Heavy and light substitutions against an Alphaproteobacteria WYL domain-containing protein

Target, WYL domain-containing protein from Alphaproteobacteria: MTFYTIKEAIRAGCRLKLSLPDSERIVEPHVLGRDRRGKTLLRAYQVSGPADDGAPWKVFDVDRIEHAVENGGRFDHPRPGYRPNDRSMTGGIIERL
Starting antibody, heavy then light chain, each numbered straight along from its first residue: VH: EVQLQQSGPELVKPGASVKISCKASGYDFMRSSMHWVKQSHGKSLEWVGYTRAIGNGVGYNQKFKSKATLTLDNSSRTAYMELRSLTSEDSAVYYCVRDYFSPSSTDRFYWGQGTTLTVSS VL: DIKMTQSPSSMYASLGERVTITCKASQGIYDDLSWFQQKPGKSPKTLIYRASNLKDGVPSRFSGSGSGQDYSLTISSLEYEDMGIYYCLQDFTAPYTFGAGTKLELK

Co-folded model of the target and the binder:
């Protein structure tokens, strides 16, 4: 299940390949949480994939992720700009680095 | 084979500090986190916090943030918990607990043997 | 913080009896629940992880079930070696929290 794969990857500091309907990307998952309505969100640092706006920090709707798999090894440190208390996760933080 | 070797029992006076160690072997230390658990009165279990080898990650149960300091020495594969300003309420058995992430693993948590701390005047 | 309400706090059971212990979480925990057994003077041992997965080497008479907020540990036919204290743990969100424990004693 994608949710468990993401949660465990945060705990282990593992990069993920995320497959969305229109794209694939390699990310470093940092924060898993929920918004006010209970939608599950992933804050991740994109290390490869679509170059949409040059901003490497992305927020994903976990329900739109079709597949998540460990890919691209481990990351040793949070990326610059990491906020452990991610305030966009207004429904609470599930897992973080 | 997985091993967690905790430091021996401690008898200390109120107001002192103590540092409990947990040496790990037999698994990929970098794919794991080390958690600490307090067991009071032989029953009550409380999660203290964790350290992760990756990312210098550390997190605390807020209840213990002013009491405990958790550190990790990757080169010796040893986790540490320092408890400060000890009172009789800190008397307990403290466990290190390894959590291990692997898609193929059916075993997550492995408990150390425990370290008994007695705080007595 | 997620409160884990474990029931019963203690019980007596006979050899061969089916035993069920429950944990109720104060919110949904997405099957991030483990069961542990602790015998006197020993450290806890893992029985079940992620609600229903039996750890390697644990006897098949143990099983876990449940979802959302409601979870159960079942021993299908109680044996002498099953005496001890049983705990659940949620590791869905920090702080991770344990149930208060269930002491299982031979009748």

Every structure and every verdict below is computed, not measured: predicted interface scores decide which variant counts as better, and whether any of these antibodies really binds is unknown.

Round 1 starts from the antibody above and makes one substitution, heavy G55F, in the second heavy loop (CDR-H2). G55 has no side chain; its backbone hydrogen-bonds with the backbone of target D76. Is binding better after G55F, or not?
Prediction: Better, yes. F55 packs against target G13, F75, D76, H77, P78 and L97. A likely reason is that a large aromatic ring can cover this mostly nonpolar patch, which glycine leaves bare. The D76 backbone bond is gone, yet the variant becomes the current lead.

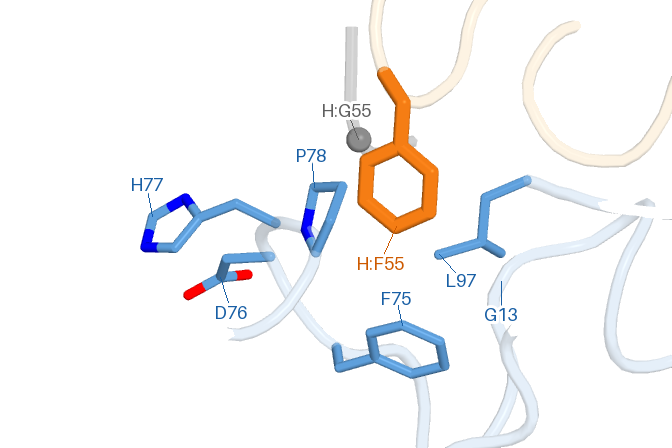
Close-up of heavy G55F, with the old residue in gray, the new side chain in orange and target residues G13, F75, D76, H77, P78 and L97 in blue. Dashes in these pictures mark polar contacts in a single prediction; some don't hold up in repeat predictions, and the text doesn't count them.

Round 2 makes heavy R52Q, also in CDR-H2. R52 forms a salt bridge with target E95, packs on R11 despite the like charge, and its side chain hydrogen-bonds to the backbone of R96. Is the R52Q variant an improvement over the current lead for binding the target?
Prediction: No, it's a large step backward. The model finds no pose it trusts, so Q52's contacts can't be read. Glutamine is polar but uncharged, so it cannot replace the salt bridge with E95, which probably explains much of the loss. R52 stays.

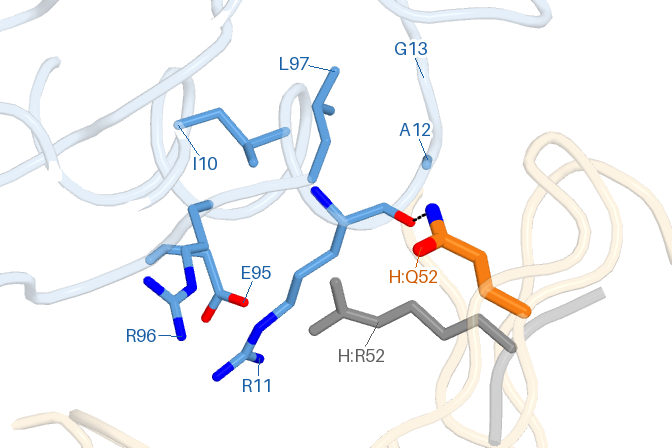
Close-up of heavy R52Q with target residues I10, R11, A12, G13, E95, R96 and L97.

Round 3 combines four substitutions: heavy R31L (CDR-H1), heavy F55S (CDR-H2), light Y30H (CDR-L1) and light F92Y (CDR-L3). In the current lead, heavy R31 pairs with target E70, and heavy F55 covers the patch from G13 to L97. Light Y30 packs on F3, while light F92 packs on F3, R34 and I94 and gives K7 a backbone hydrogen bond. Is the combination likely to strengthen binding?
Prediction: No, it probably weakens it. L31 packs on R74 but loses the salt bridge, and S55 reaches only P78 and L97. The light chain holds up better: H30 and Y92 both keep F3 and both hydrogen-bond to R34. Serine is probably too small to cover the patch that phenylalanine fills, though the four changes cannot be separated. The lead is unchanged.

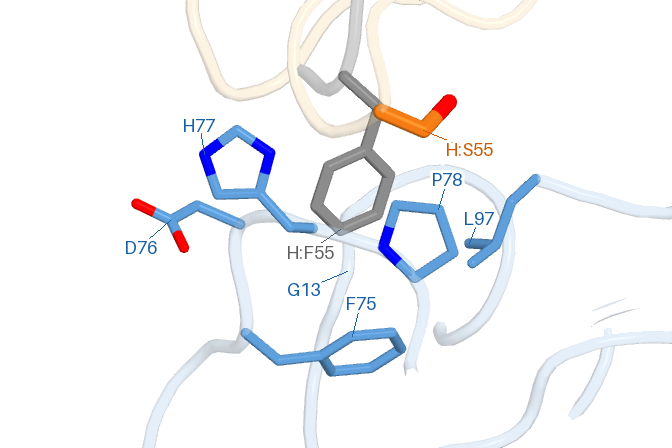
Close-up of heavy F55S with target residues G13, F75, D76, H77, P78 and L97.

Round 4 returns to heavy position 52 with R52Y alone. As before, R52 pairs with target E95, packs on R11 and hydrogen-bonds to the backbone of R96. Is binding better after R52Y, or not?
Prediction: Not. It's far worse. Again no reliable pose emerges, so there are no new contacts to describe. Tyrosine brings an aromatic ring but no positive charge for E95, and that missing charge is the likely problem. R52 is kept.

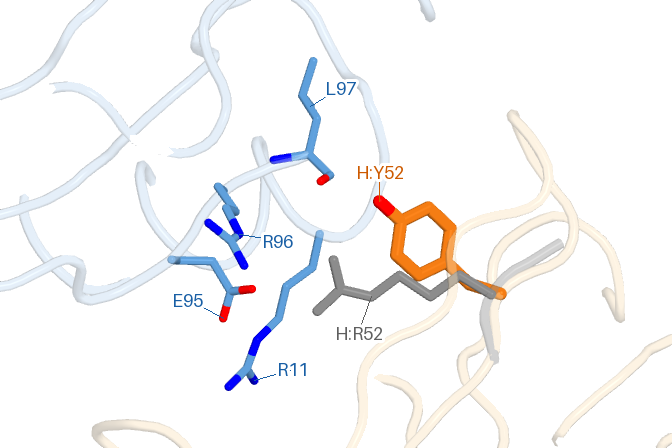
Close-up of heavy R52Y, laid onto the earlier design's pose, with target residues R11, E95, R96 and L97.

Round 5 makes heavy M30L (CDR-H1), heavy D99F (CDR-H3), light D91P and light Y96I (both CDR-L3). M30 only grazes target R74. The other three meet at target R11: heavy D99 and light D91 each form a salt bridge with it, and light Y96 hydrogen-bonds to it. Light D91 also gives backbone hydrogen bonds to K7 and R11. Is this variant an improvement over the current lead for binding the target?
Prediction: No, it's a large step backward. The complex is not placed with any confidence. The set removes two negative charges facing a positive arginine, a plausible cause, but no single change can be blamed. None is carried forward.

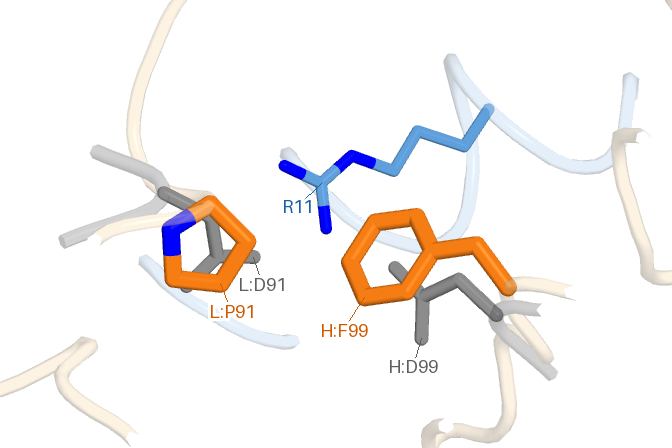
Close-up of light D91P and heavy D99F with target residue R11.

Round 6 makes heavy F55Y, light Y30E, light D32I and light F92E. Heavy F55 covers the nonpolar patch, light Y30 packs on target F3, and light D32 (CDR-L1) forms a salt bridge with K7. Light F92 touches F3, R34 and I94, with its backbone bonded to K7. Is this combination likely to strengthen binding?
Prediction: No, probably neutral. Y55 keeps every contact of F55 and adds a side-chain hydrogen bond to the backbone of F75. E30 still packs on F3. I32 swaps the salt bridge for packing on F3, Y4 and K7, while E92 loses I94 but gains a salt bridge with R34. Light D91 drops its backbone bond to R11. Gains and losses may simply offset each other. The lead stays as it was.

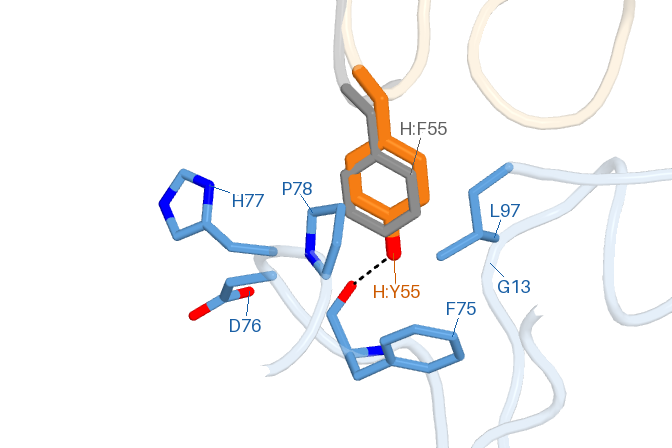
Close-up of heavy F55Y with target residues G13, F75, D76, H77, P78 and L97.

Round 7 makes heavy F101Y (CDR-H3), light D32Y, light D91T and light F92G. Heavy F101 packs on target R11 and A12. Light D32 pairs with K7, light D91 pairs with R11 and gives backbone bonds to K7 and R11, and light F92 packs on F3, R34 and I94. Is binding better after these substitutions, or not?
Prediction: Not. It's worse. Y101 now packs on E8 instead, Y32 packs on F3, Y4 and K7 and hydrogen-bonds to E8, T91 keeps only the backbone bond to K7, and G92 makes only slight contact with K7 and I94. Light Y30 gains contacts with R34, and heavy V58 a backbone bond to R96. Two salt bridges and a ring are lost, which the new contacts probably don't repay; the share of each change is unknown. The lead stands.

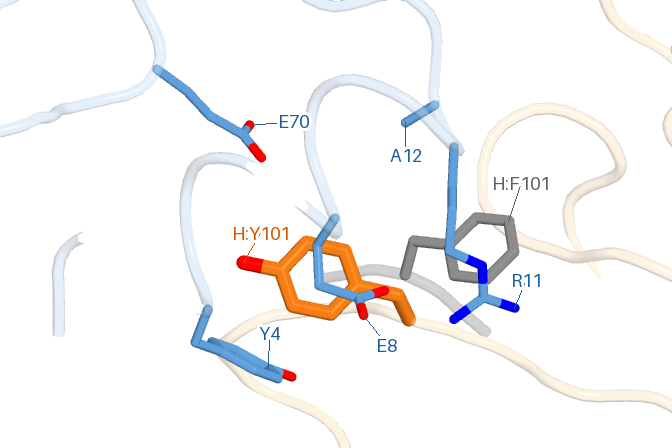
Close-up of heavy F101Y with target residues Y4, E8, R11, A12 and E70.

Round 8 tests light F92I alone. F92 packs on target F3, R34 and I94, and its backbone hydrogen-bonds to K7. Is the F92I variant an improvement over the current lead for binding the target?
Prediction: No, it's a step backward. I92 keeps F3 and the K7 backbone bond but loses R34 and I94. Light Y30 picks up packing on R34 and light D32 on Y4, apparently not enough to compensate. Isoleucine is nonpolar too, but smaller and without a ring, so it probably covers less. F92 stays.

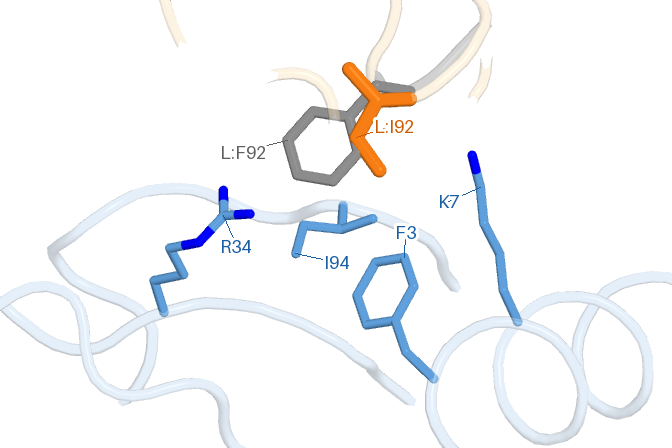
Close-up of light F92I with target residues F3, K7, R34 and I94.

Round 9 makes heavy D99V, light R50K (CDR-L2), light F92M and light Y96K. Heavy D99 pairs with target R11, light R50 packs on Y4, light F92 sits on F3, R34 and I94, and light Y96 hydrogen-bonds to R11. Is this combination likely to strengthen binding?
Prediction: No, it probably weakens it severely. The model offers no dependable pose. Near the positive R11, the set removes one negative charge and adds a positive lysine, a likely source of trouble, though the changes are not tested apart. The lead is unchanged.

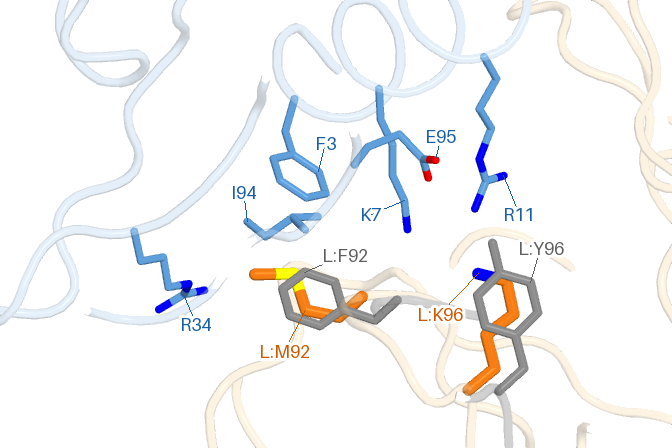
Close-up of light F92M and light Y96K with target residues F3, K7, R11, R34, I94 and E95.

Round 10 makes heavy R31M, heavy I54Y, heavy F55D and heavy F101I. R31 pairs with target E70, I54 (CDR-H2) packs on R74, F55 covers the nonpolar patch, and F101 packs on R11 and A12. Is binding better after these substitutions, or not?
Prediction: Not. It's far worse. No trustworthy pose results. Placing a charged aspartate where a ring rested on nonpolar residues is one plausible cause, but the set hides what each change does alone. All four are dropped.

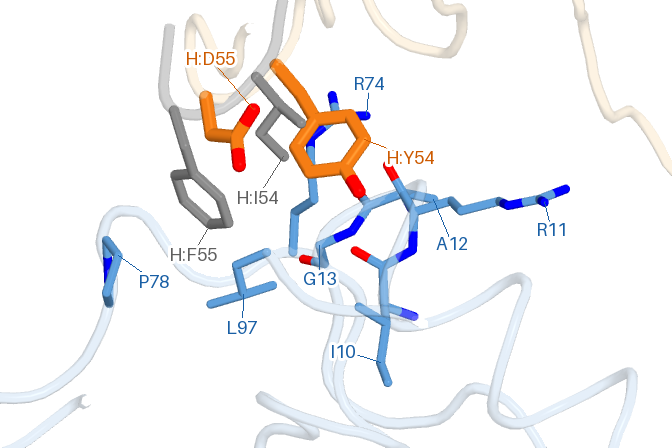
Close-up of heavy F55D and heavy I54Y, laid onto the earlier design's pose, with target residues I10, R11, A12, G13, R74, P78 and L97.

Round 11 makes heavy R108Q alone, in CDR-H3. R108 lies near target R11, positive beside positive, with no favorable contact. Is the R108Q variant an improvement over the current lead for binding the target?
Prediction: No, it's on par. Q108 only brushes R11. Removing the like charge might be expected to help, but the contacts show no new bond in its place. R108 remains.

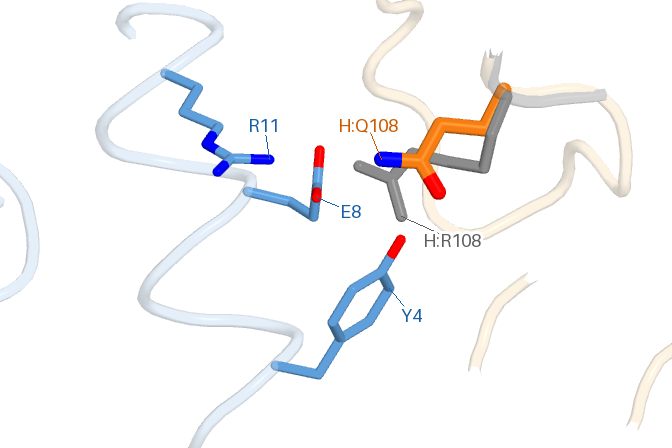
Close-up of heavy R108Q with target residues Y4, E8 and R11.

Round 12 makes heavy S33E (CDR-H1), heavy G57T (CDR-H2), heavy P103I (CDR-H3) and light F92M. S33 and G57 have no steady contact with the target, P103 just touches E8 and E70, and F92 packs on F3, R34 and I94 with a backbone bond to K7. Is this combination likely to strengthen binding?
Prediction: Yes, likely. E33 forms a salt bridge with R11, although it also sits near the like-charged E95, and T57 packs on L97. I103 has no steady contact, and M92 keeps only the K7 backbone bond. Light Q27 now hydrogen-bonds to R34, and the side chain of light T93 to the backbone of I94. In exchange, light D91 loses both its links to R11, and heavy F55 loses G13. The new negative charge beside R11 probably helps, but the four changes share the credit. All four join the current lead.

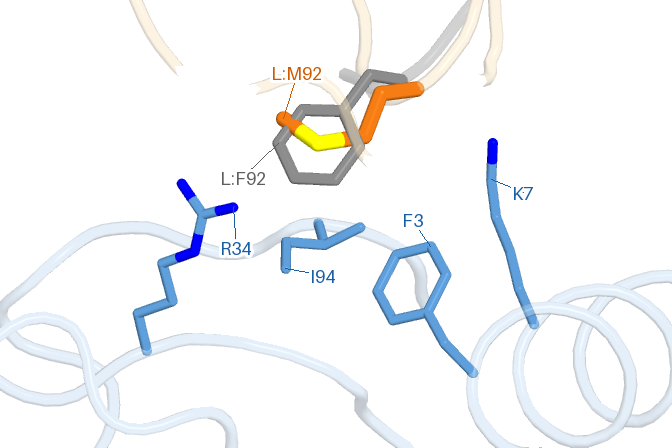
Close-up of light F92M with target residues F3, K7, R34 and I94.

Round 13 makes heavy I54Y alone. In the new lead, I54 packs on target A12. Is binding better after I54Y, or not?
Prediction: Better, yes. Y54 packs on G13 and R74, and its side chain hydrogen-bonds to the backbone of F75. Heavy M30 regains a backbone bond to R74, E33 is no longer close to E95, and heavy D28 loses its salt bridge with R74. Tyrosine probably suits the site because it offers both a ring and a polar group, where isoleucine offers only nonpolar bulk. Y54 is carried forward.

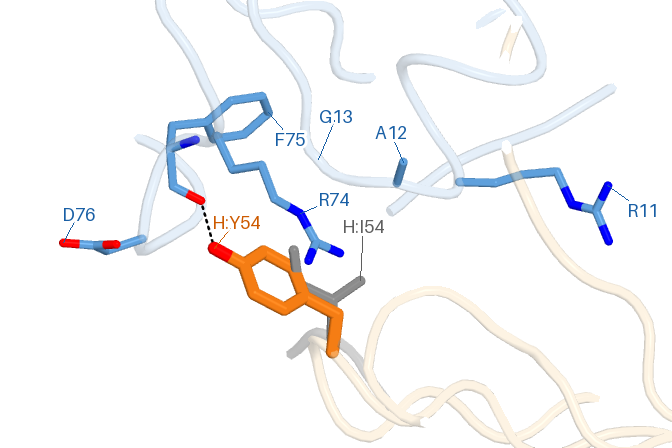
Close-up of heavy I54Y with target residues R11, A12, G13, R74, F75 and D76.

Round 14 makes heavy D99W and heavy F101W, both in CDR-H3. D99 forms a salt bridge with target R11, and F101 packs on R11 and A12. Is this variant an improvement over the current lead for binding the target?
Prediction: No, it's a large step backward. The model cannot settle on a pose. Tryptophan has no negative charge to offer R11, and two such bulky residues may also crowd the loop; the pair is not split. D99 and F101 stay.

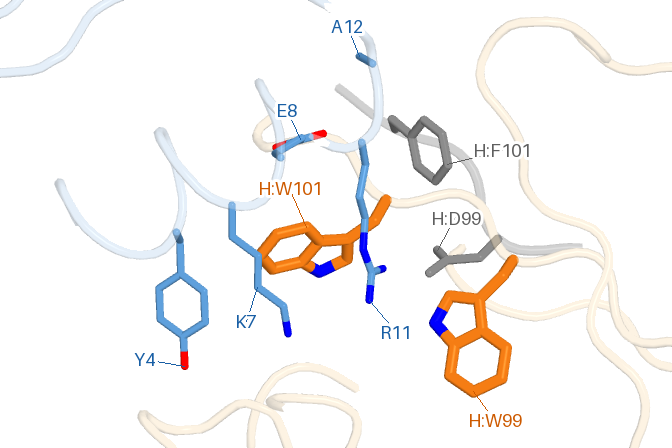
Close-up of heavy F101W and heavy D99W with target residues Y4, K7, E8, R11 and A12.

Round 15 makes heavy Y54K and light T93A. Y54 packs on target G13 and R74 and hydrogen-bonds to the backbone of F75. Light T93 (CDR-L3) packs on I94, and its side chain hydrogen-bonds to the backbone of I93 and I94. Is this pair likely to strengthen binding?
Prediction: No, it probably weakens it. K54 keeps the bond to F75 but packs on A12 instead of G13 and R74, and A93 scarcely meets K7 and I94. Light M92 gains packing on I94, while heavy M30 loses its bond to R74 and E33 returns close to E95. Alanine is probably too small to replace threonine's contacts, and lysine lacks tyrosine's ring; which matters more is unresolved. Neither is kept.

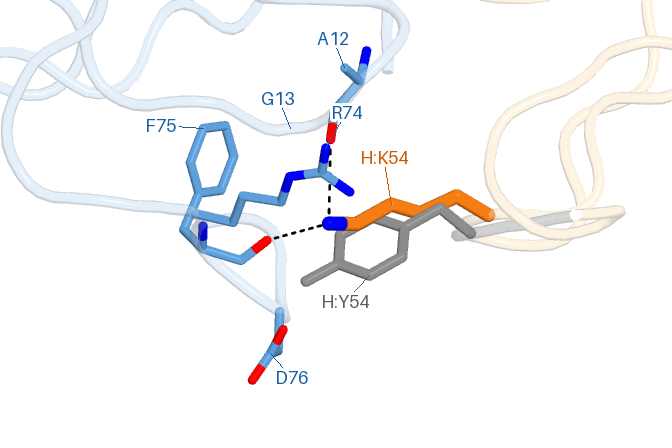
Close-up of heavy Y54K with target residues A12, G13, R74, F75 and D76.

Round 16 makes heavy R31P, heavy Y54W, heavy T57V and light R50T. R31 pairs with target E70 while lying near the like-charged R74. Y54 holds G13, R74 and F75, T57 packs on L97 and hydrogen-bonds to its backbone, and light R50 packs on Y4. Is binding better after these substitutions, or not?
Prediction: Not. It's far worse. No pose can be relied on. Valine cannot make threonine's side-chain hydrogen bond, and proline cannot pair with E70, so lost polar contacts are a reasonable suspicion, not a proven cause. The lead is unchanged.

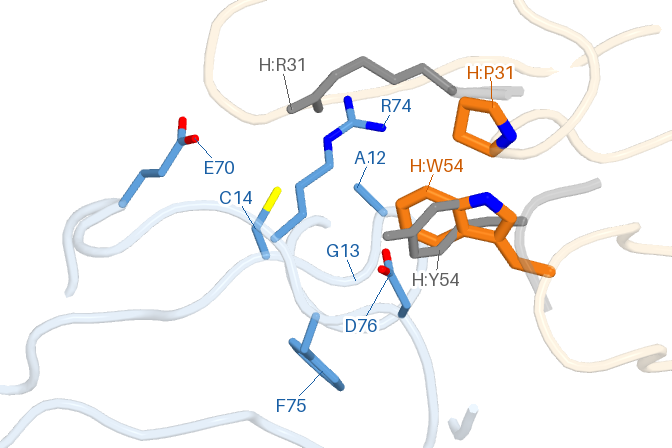
Close-up of heavy Y54W and heavy R31P with target residues A12, G13, C14, E70, R74, F75 and D76.

Round 17 makes heavy S104F (CDR-H3) and light T93M. S104 has no steady contact with the target; T93 packs on I94 and hydrogen-bonds to the backbone of I93 and I94. Is this variant an improvement over the current lead for binding the target?
Prediction: Yes, an improvement. F104 packs on A12, C14 and R74, and M93 packs on G92 and I94 in place of the hydrogen bonds. Heavy S102 now hydrogen-bonds to Y4 and E8, and heavy I103 packs on A9. Heavy Y54 loses G13, and light Y30 loses a hydrogen bond to T40. The added nonpolar surface probably outweighs these losses, but the pair shares the credit. Both are carried forward.

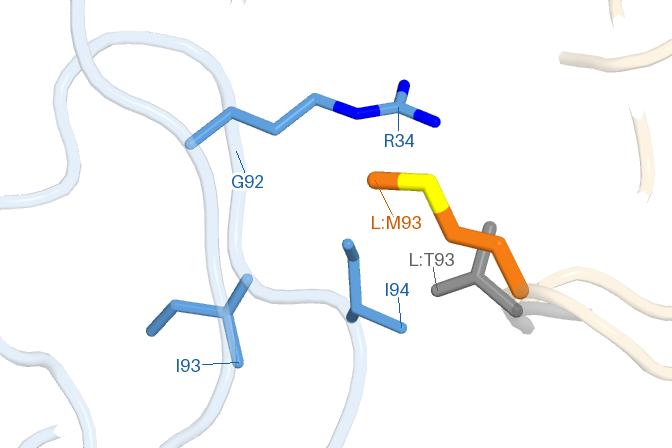
Close-up of light T93M with target residues R34, G92, I93 and I94.

The best design overall is this last one. It carries heavy S33E, I54Y, G55F, G57T, P103I and S104F with light F92M and T93M, and is predicted to bind far better than the starting antibody.
Final antibody, heavy then light chain: VH: EVQLQQSGPELVKPGASVKISCKASGYDFMRSEMHWVKQSHGKSLEWVGYTRAYFNTVGYNQKFKSKATLTLDNSSRTAYMELRSLTSEDSAVYYCVRDYFSIFSTDRFYWGQGTTLTVSS VL: DIKMTQSPSSMYASLGERVTITCKASQGIYDDLSWFQQKPGKSPKTLIYRASNLKDGVPSRFSGSGSGQDYSLTISSLEYEDMGIYYCLQDMMAPYTFGAGTKLELK

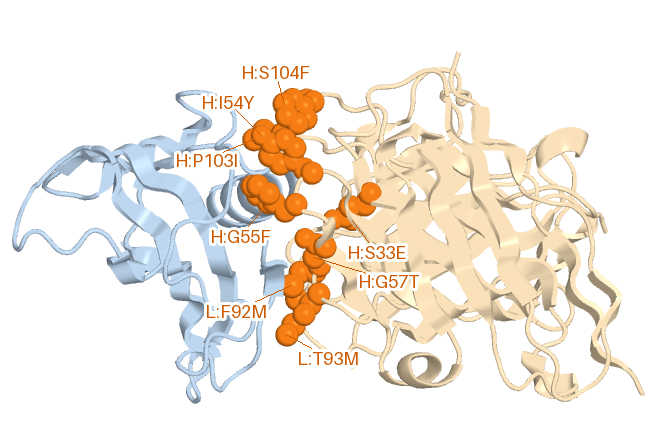
The whole final complex, target in pale blue and binder in pale orange, with the side chains that differ from the start as orange spheres.

What do the predictions favor against this target? First, charges matched to its charged residues. Heavy R52, facing E95, is the clearest case: glutamine and tyrosine each fail there alone. Target R11 favors negative partners. Heavy D99 is best kept, since every set replacing it does far worse, though it is never tested alone; heavy E33 adds a second acid, within a winning set. Light D32 pairs with K7 but looks less strict, as one set without it stays level.

Second, broad side chains on the nonpolar patches. Heavy 55 favors an aromatic ring over F75, P78 and L97; phenylalanine succeeds alone, tyrosine holds level within a set, and sets with serine or aspartate lose ground. Heavy 54 favors tyrosine, which reaches R74 and F75. Heavy F101 is best left alone, while F104 beside A12 and C14 looks helpful. On the light chain, 92 and 93 meet F3, G92 and I94. Isoleucine at 92 is predicted worse than phenylalanine, while methionine appears in both a winning and a failing set, so its own effect is open. At 93, methionine belongs to a winning pair and alanine to a losing one.

What to avoid, then, is removing the charges that face E95 and R11, adding positive charge near R11, and putting small or charged residues at heavy 55. Heavy R108 can become glutamine with little predicted effect, so it is a poor place to look for gains.